# Editing a minibinder against ribosomal protein bS6

The target is bS6, a protein of the small ribosomal subunit, from Eubacteriales. Its binding site is a sheet face with neighbouring loops, where hydrophobic side chains lie among charged ones.

Target sequence: MPIINTYETVMVFSLKSSEEGIKELKDKFVSLIEKNGTIISVDEWGKRRLAYLIDDENEGYYVLVNFTSEPTFITELERIYKITDGVLRNIVIKKDPAAAAKAQGKKPAAVKAEPVAAEATVATEAKPAAKTAEVNE

Starting binder, 70 residues in three helices: SAEEERLIREMEGRMAAFYEENRGEPIEESLGYMRIVMEARYTFSRARYLEIMALLLAVAEYKLEQRRRQ

Predicted complex (target, then binder):
């Protein structure tokens, strides 16, 4: 039986592109995901201020997509993000089964979160949580 | 860089504050993001760590906003 995982990806497009160019980028990735998996939701946040400058830009166009696919597609998605002009930032996160069930309105089983992200930069692994040093500012 | 490290400290503070201020809210999904960020601190370059942290905080904030509208 093929393995199907639930993923969440965020893509941030450059506003140097025209409104039509941004729409083309969004449609490109939504279509790519739909061809290789199943879309759960597409949320276009629109223009949003970046926490810091990226290539002298302080805003970007944010799109969040929840989808399911085989894990092998994630490598292809990340590759295409890297070679596509106009994509400022991206991340792909693997959702654990409990989180995926909750997102669809089902009651999650008592499972721990999986810290594995299918990253834009490739590597995924679980490691110990950082400790309580968060109080330093 | 010094600016990069300042931004990292600022974002770490914002992320911690977000989770502390919203402990009573339905943010269980977003707790997974905190775990990913904590791993990213030791896995990736400082620049990528900052990027992951900023993106995942933005996702957590967006999802809370959406839940509050419903």
């Amino acid at each position: 039986m093929p393995i199907i995982n639930t993923y969440e990806t965020v893509m941030v497009f450059s506003l140097k592109s025209s409104e039509e160019g941004i729409k083309e980028l969004k449609d490109k990735f939504v279509s790519l995901i739909e061809k290789n998996g199943t879309i759960i939701s597409v949320d276009e946040w629109g223009k949003r201020r970046l926490a810091y400058l990226i290539d002298d830009e302080n805003e970007g166009y944010y799109v969040l997509v929840n989808f399911t696919s085989e894990p092998t597609f994630i490598t292809e998605l990340e590759r295409i993000y890297k070679i596509t002009d106009g994509v400022l930032r991206n991340i792909v996160i693997k959702k654990d089964p409990a989180a995926a069930a909750k997102a669809q309105g089902k009651k999650p089983a008592a499972v721990k979160a999986e810290p594995v992200a299918a990253e834009a930069t490739v590597a995924t692994e679980a490691k110990p949580a950082a400790k309580t040093a968060e109080v330093n500012e | 860089s010094a600016e990069e490290e300042r931004l990292i400290r600022e974002m770490e503070g914002r992320m911690a504050a977000f989770y502390e201020e919203n402990r009573g809210e339905p943010i269980e999904e977003s707790l997974g993001y905190m775990r990913i960020v904590m791993e990213a601190r030791y896995t990736f370059s400082r620049a990528r760590y900052l990027e992951i942290m900023a993106l995942l905080l933005a996702v957590a904030e967006y999802k809370l906003e959406q839940r509050r509208r419903q």

Initially, binder helix 3 lies across target W45, L64, R89, I91 and I93. Helix 2 meets target E8, I93 and K95, while helix 1 rests on target A51 and Y52.

All structures and binding changes here come from a model's predictions, not from measurements. Each variant is made from the best design so far and compared with it. Edits always name binder residues and carry forward only where stated.

## E51L and A54R

Problem: Is predicted binding tighter, looser or the same with E51L and A54R?

Solution: Looser. In helix 3, L51 gives up a salt bridge to target R89. R54 gains one to target D55 but sits near the positive R89. Binder L7 and L50 also leave target Y52 as other residues move in. Poorer charge matching may contribute, though neither edit is isolated.

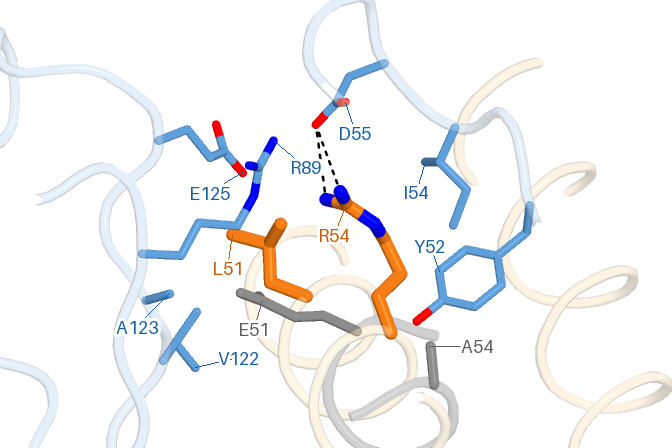
A54R and E51L near target Y52, D55 and R89, with old side chains gray, new ones orange and target residues blue. Throughout, dashed lines are the polar contacts of just the one model drawn; the text goes by what most predictions agree on, which may be fewer bonds.

## E39I and V59A

Problem: Is modelled binding worse or better with E39I and V59A?

Solution: Neither; it is about unchanged. I39 in helix 2 picks up target A118, while the smaller A59 in helix 3 keeps target W45 but loses L64. The effects may cancel or both be small.

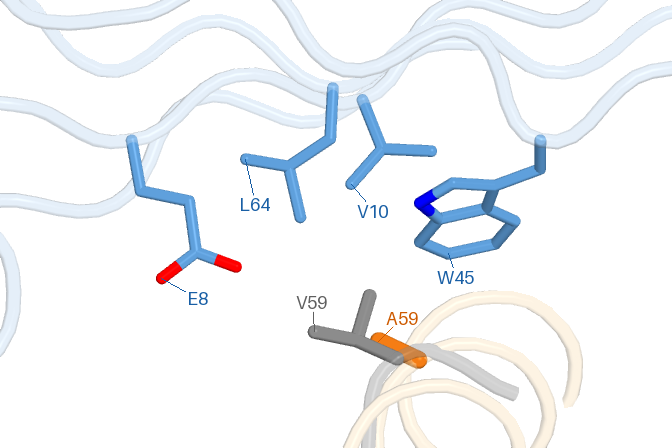
V59A beside target V10, W45 and L64.

## E39Y and E61A

Problem: Would you keep or drop the variant with E39Y and E61A?

Solution: Either way; predicted binding hardly shifts, so the starting design stays. Position 39 has no stable contact before or after, and A61 in helix 3 sacrifices only a glancing touch on target R48.

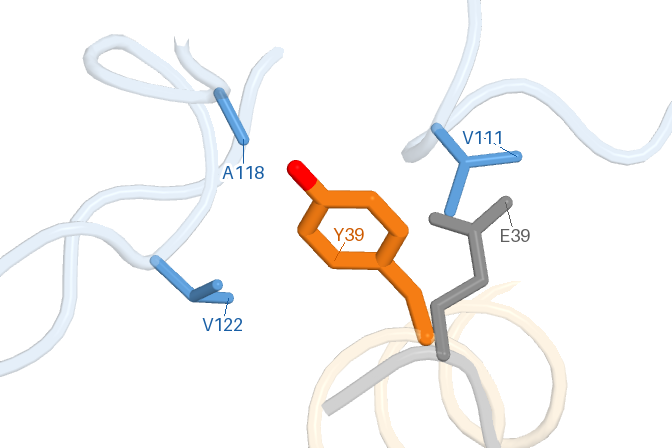
E39Y near target V111, A118 and V122, with the old binder overlaid on the new pose.

## M11R and Y33F

Problem: With M11R and Y33F, is the binder expected to hold on as well as before?

Solution: No, less well. F33 in helix 2 still contacts target I93 but lacks the hydroxyl that hydrogen-bonds to target E8. R11 in helix 1 trades packing against target A51 for a hydrogen bond to the target's L53 backbone, and binder L7 and L50 leave target Y52. Either edit could be responsible.

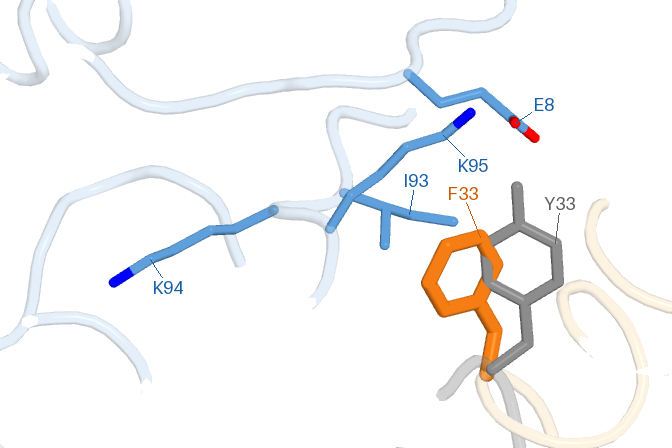
Y33F beside target E8, I93 and K95.

## E29H and Y42E

Problem: Is computed binding diminished with E29H and Y42E?

Solution: No, it is essentially undiminished. In helix 2, H29 loses the salt bridge to target K95 but still rests against it, and no longer places a negative charge near target E8. These changes may balance. Position 42 stays off the target.

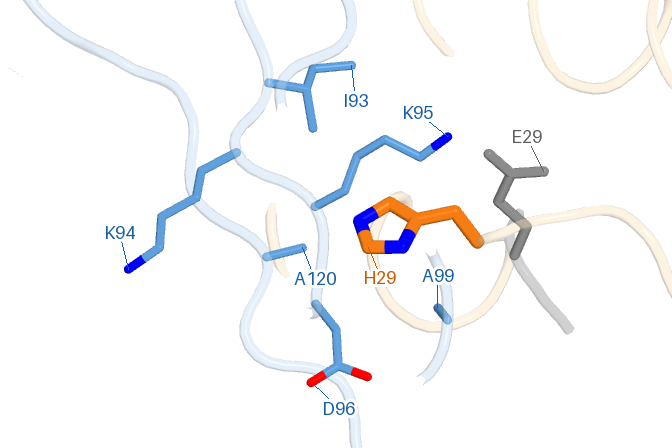
E29H near target I93 and K95, with the old binder overlaid on the new pose.

## L7K and Y62P

Problem: Assume L7K and Y62P are introduced. Is binding predicted to drop?

Solution: Yes, sharply. Beforehand, L7 in helix 1 covers target Y52, and Y62 in helix 3 covers target D43 and W45. The variant cannot be placed reliably, so its contacts are unknown. Proline removes an aromatic ring and may disrupt the helix, while lysine puts charge at a hydrophobic contact.

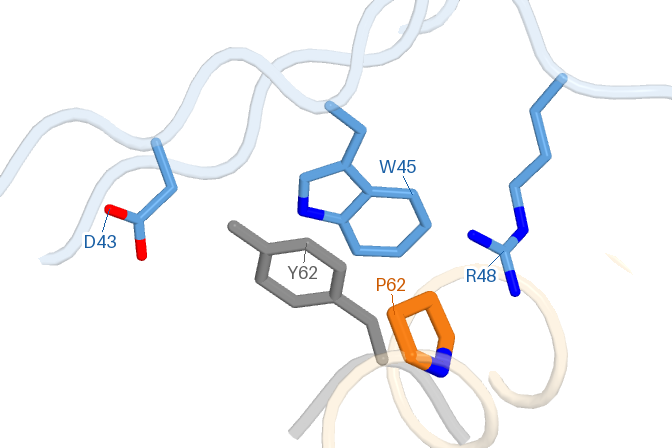
Y62P near target D43, W45 and R48, with the variant overlaid on the earlier pose.

## E21K and E39K

Problem: Give a verdict on E21K and E39K: tighter, looser or the same predicted binding?

Solution: Tighter, and both edits carry forward. Position 21 in helix 1 remains without a stable contact, and position 39, previously free, only grazes target P115. The pose shifts and the binder becomes more positive, but direct contacts do not explain the gain.

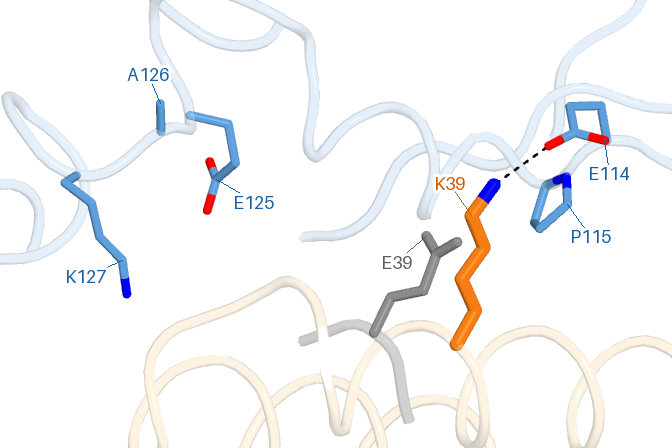
E39K near target E114, P115 and E125.

## E29R and L55M

Problem: Is modelled binding worse or better with E29R and L55M?

Solution: Worse. M55 in helix 3 adds target V10 and V12 to leucine's contacts with R89, N90 and I91, while binder I36 moves from target I93 to T121. R29 loses the salt bridge to target K95. Since the E29H variant tolerates that loss, arginine's positive charge or the rearranged packing may matter more.

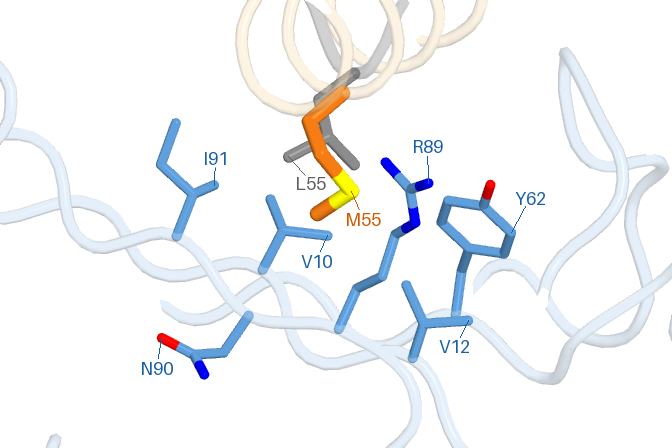
L55M among target V10, V12, R89 and I91.

## R48H and A58M

Problem: Would you keep or drop the variant with R48H and A58M?

Solution: Drop it; predicted binding suffers. In helix 3, H48 loses arginine's hydrogen bond to the target's N90 backbone. Position 58 goes from skimming target W45 and Y62 to pressing against A51. Binder I52 leaves target I91, and binder L55 leaves target R89, suggesting a poorly seated helix.

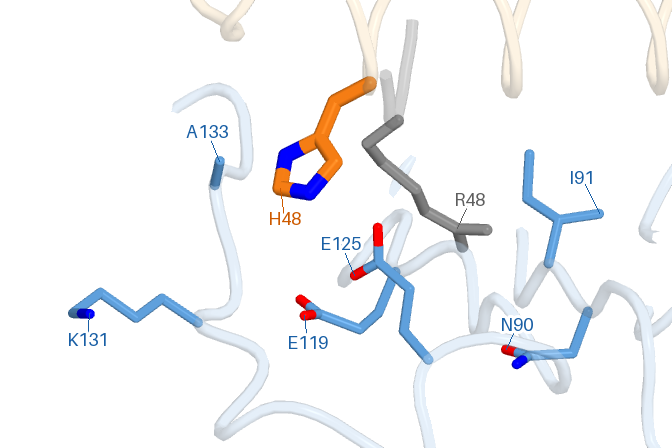
R48H near target N90, I91 and K131.

## S30D and F44Y

Problem: With S30D and F44Y, is the binder expected to hold on as well as before?

Solution: No, less well. Loop residue 44, formerly just brushing target E125, now meets target A126 and hydrogen-bonds to the A118 backbone. Position 30 in helix 2 stays free of the target. Binder E29 loses its salt bridge to target K95, but the contacts offer no clear cause.

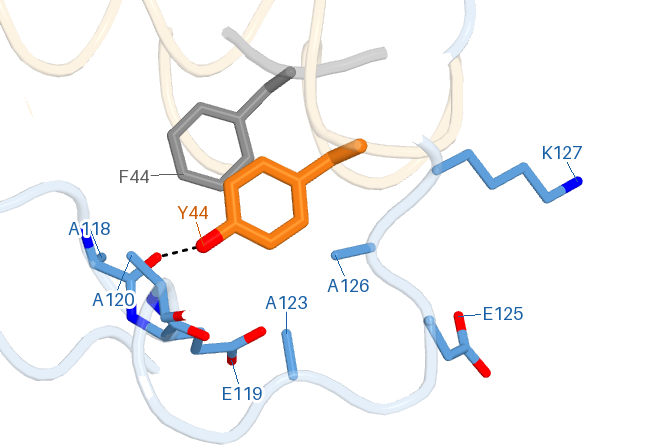
F44Y near target A118, E125 and A126.

## E28K and I36V

Problem: Is computed binding diminished with E28K and I36V?

Solution: No, it is about level. In helix 2, the shorter V36 exchanges target I93 for A120 and T121, and K28 gains a faint touch on target A118. Binder F44 settles against target E125, so new packing may offset the loss.

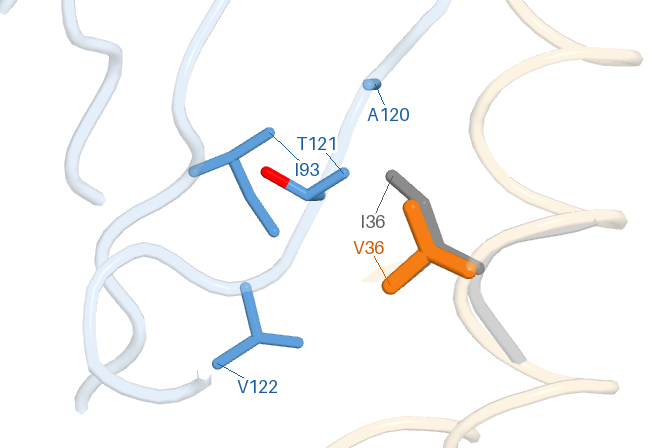
I36V near target I93, A120 and T121, with the old binder overlaid on the new pose.

## F44Y and A47R

Problem: Assume F44Y and A47R are introduced. Is binding predicted to drop?

Solution: No, it is predicted to stay roughly level. Binder Y44 swaps a marginal contact with target E125 for packing against V122. Position 47 in helix 3 finds no lasting partner as either residue.

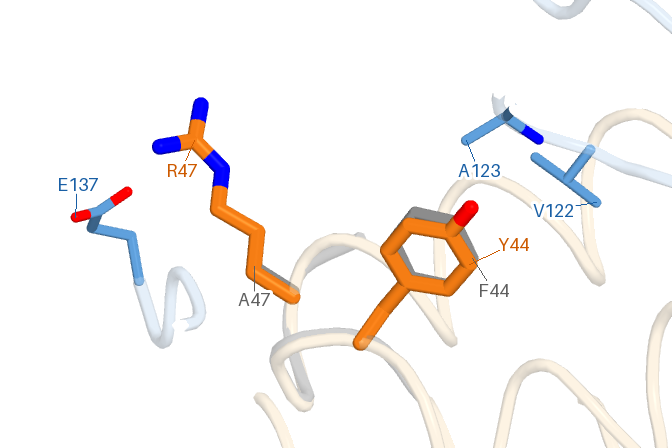
F44Y and A47R near target V122 and A123, with the old binder overlaid on the new pose.

## P26L and G32A

Problem: Give a verdict on P26L and G32A: tighter, looser or the same predicted binding?

Solution: Tighter, and both edits carry forward. Loop position 26 stays off the target, and A32 gains only a light touch on target A120. Alanine favors helices more than glycine does and may steady helix 2, but its contribution is not isolated.

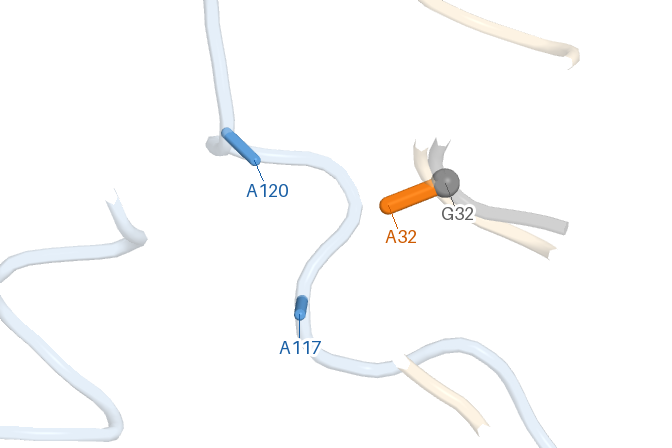
G32A near target A117 and A120, with the old binder overlaid on the new pose.

## E5D and S30D

Problem: Is modelled binding worse or better with E5D and S30D?

Solution: Better, and both edits carry forward. Neither position, in helices 1 and 2 respectively, has a stable contact before or after, and binder R14 loses a hydrogen bond to the target's A51 backbone. The contacts leave the gain unexplained. S30D also appears in an earlier losing pair, so one pair cannot settle an edit's value.

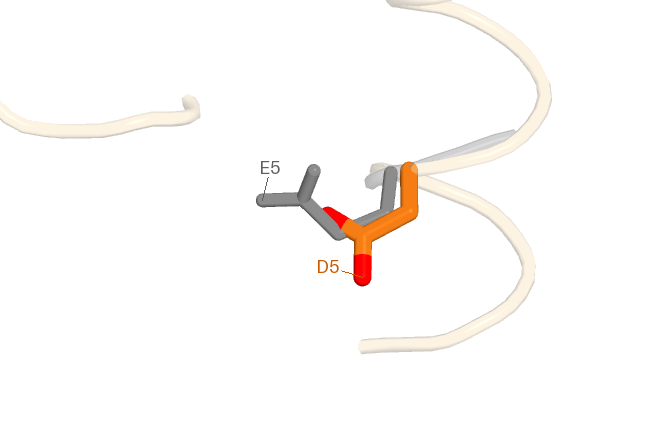
E5D, with no target residue close enough to draw.

## K39E and F44Y

Problem: Would you keep or drop the variant with K39E and F44Y?

Solution: Either way; predicted binding barely moves, and the best design so far stays. Binder Y44 keeps target V122 and trades E125 for A126. Position 39 has no stable partner with either charge, suggesting that lysine is not essential here.

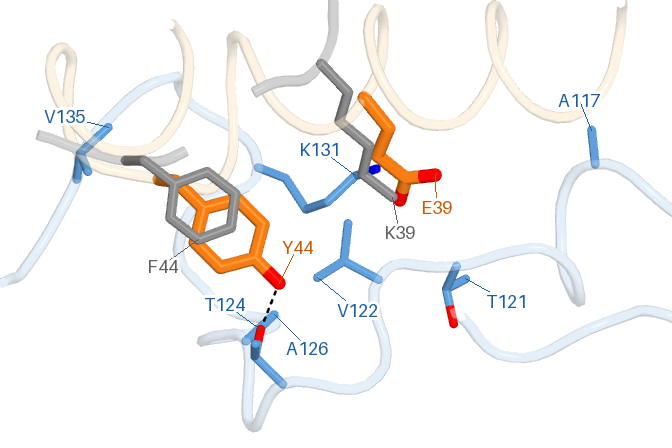
F44Y and K39E near target T121, V122 and A126.

## L50I and L55V

Problem: With L50I and L55V, is the binder expected to hold on as well as before?

Solution: Yes, about as well. In helix 3, I50 retains target Y52, while V55 keeps target R89 and I91 and exchanges N90 for V10. These hydrophobic replacements seem to preserve the main packing despite a shifted pose.

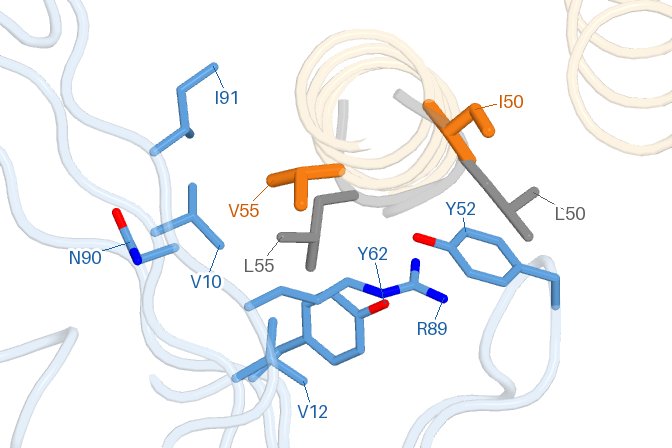
L55V and L50I beside target V10, Y52, R89 and I91.

## I27L and E51D

Problem: Is computed binding diminished with I27L and E51D?

Solution: No, it is much the same. Loop position 27 stays off the target. Binder D51 keeps glutamate's packing against target R89, adding a salt bridge to it and a hydrogen bond to target Y52. The cost of shedding water may offset these polar bonds.

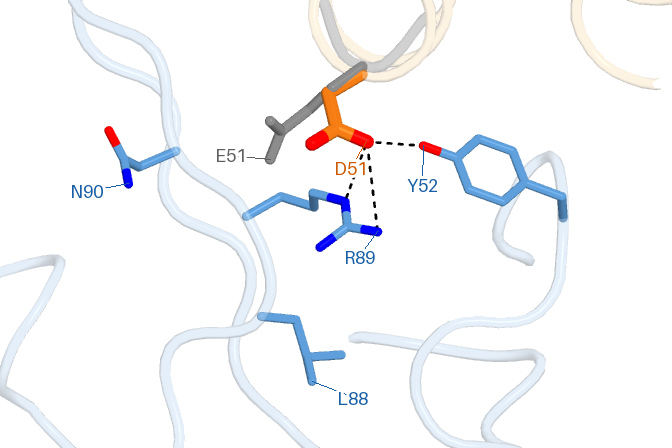
E51D beside target Y52 and R89.

## What this target wants from a binder

The best design overall carries E5D, E21K, P26L, S30D, G32A and E39K. Its predicted binding is far better than the start's, and its interface is modelled with confidence.

Final sequence: SAEEDRLIREMEGRMAAFYEKNRGELIEEDLAYMRIVMKARYTFSRARYLEIMALLLAVAEYKLEQRRRQ

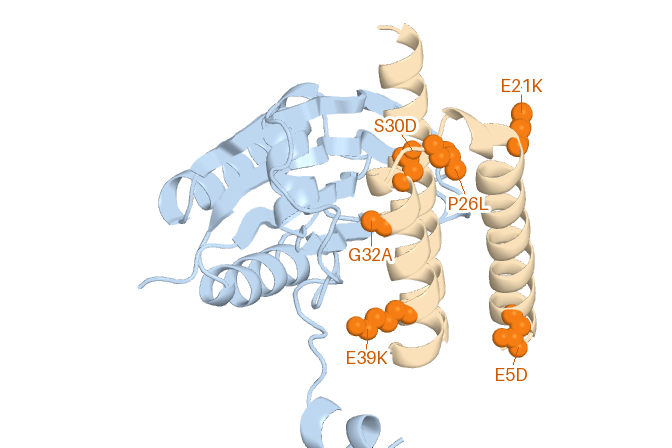
The final complex, with the target pale blue, the binder pale orange and side chains that differ from the start as orange spheres.

The gains come from paired edits with little direct contact, so the predictions favor preserving the binding face while varying its surroundings.

That face is largely hydrophobic. Binder I36, I52, L55 and L56 cover the target's I91 and I93 patch, binder A58 and V59 meet target W45, and binder L7 and L50 meet target Y52. Variants with smaller hydrophobic residues at 36, 55 or 59 are tolerated, and an aromatic ring at 44 suits target V122.

Around this core, the favored design keeps hydrogen-bonding tyrosines at binder 33 and 62 for target E8 and D43, arginine at 48 for the target's N90 backbone, and an acid at 51 beside target R89. Binder E29, R35, K63 and E65 form salt bridges with target K95, E119, E8 and R48, respectively.

With the caution that every edit comes paired, the predictions favor avoiding proline in helix 3, extra bulk at binder 58, positive charge at binder 7, 11, 29 or 54, and loss of the polar groups at binder 33, 48 and 51.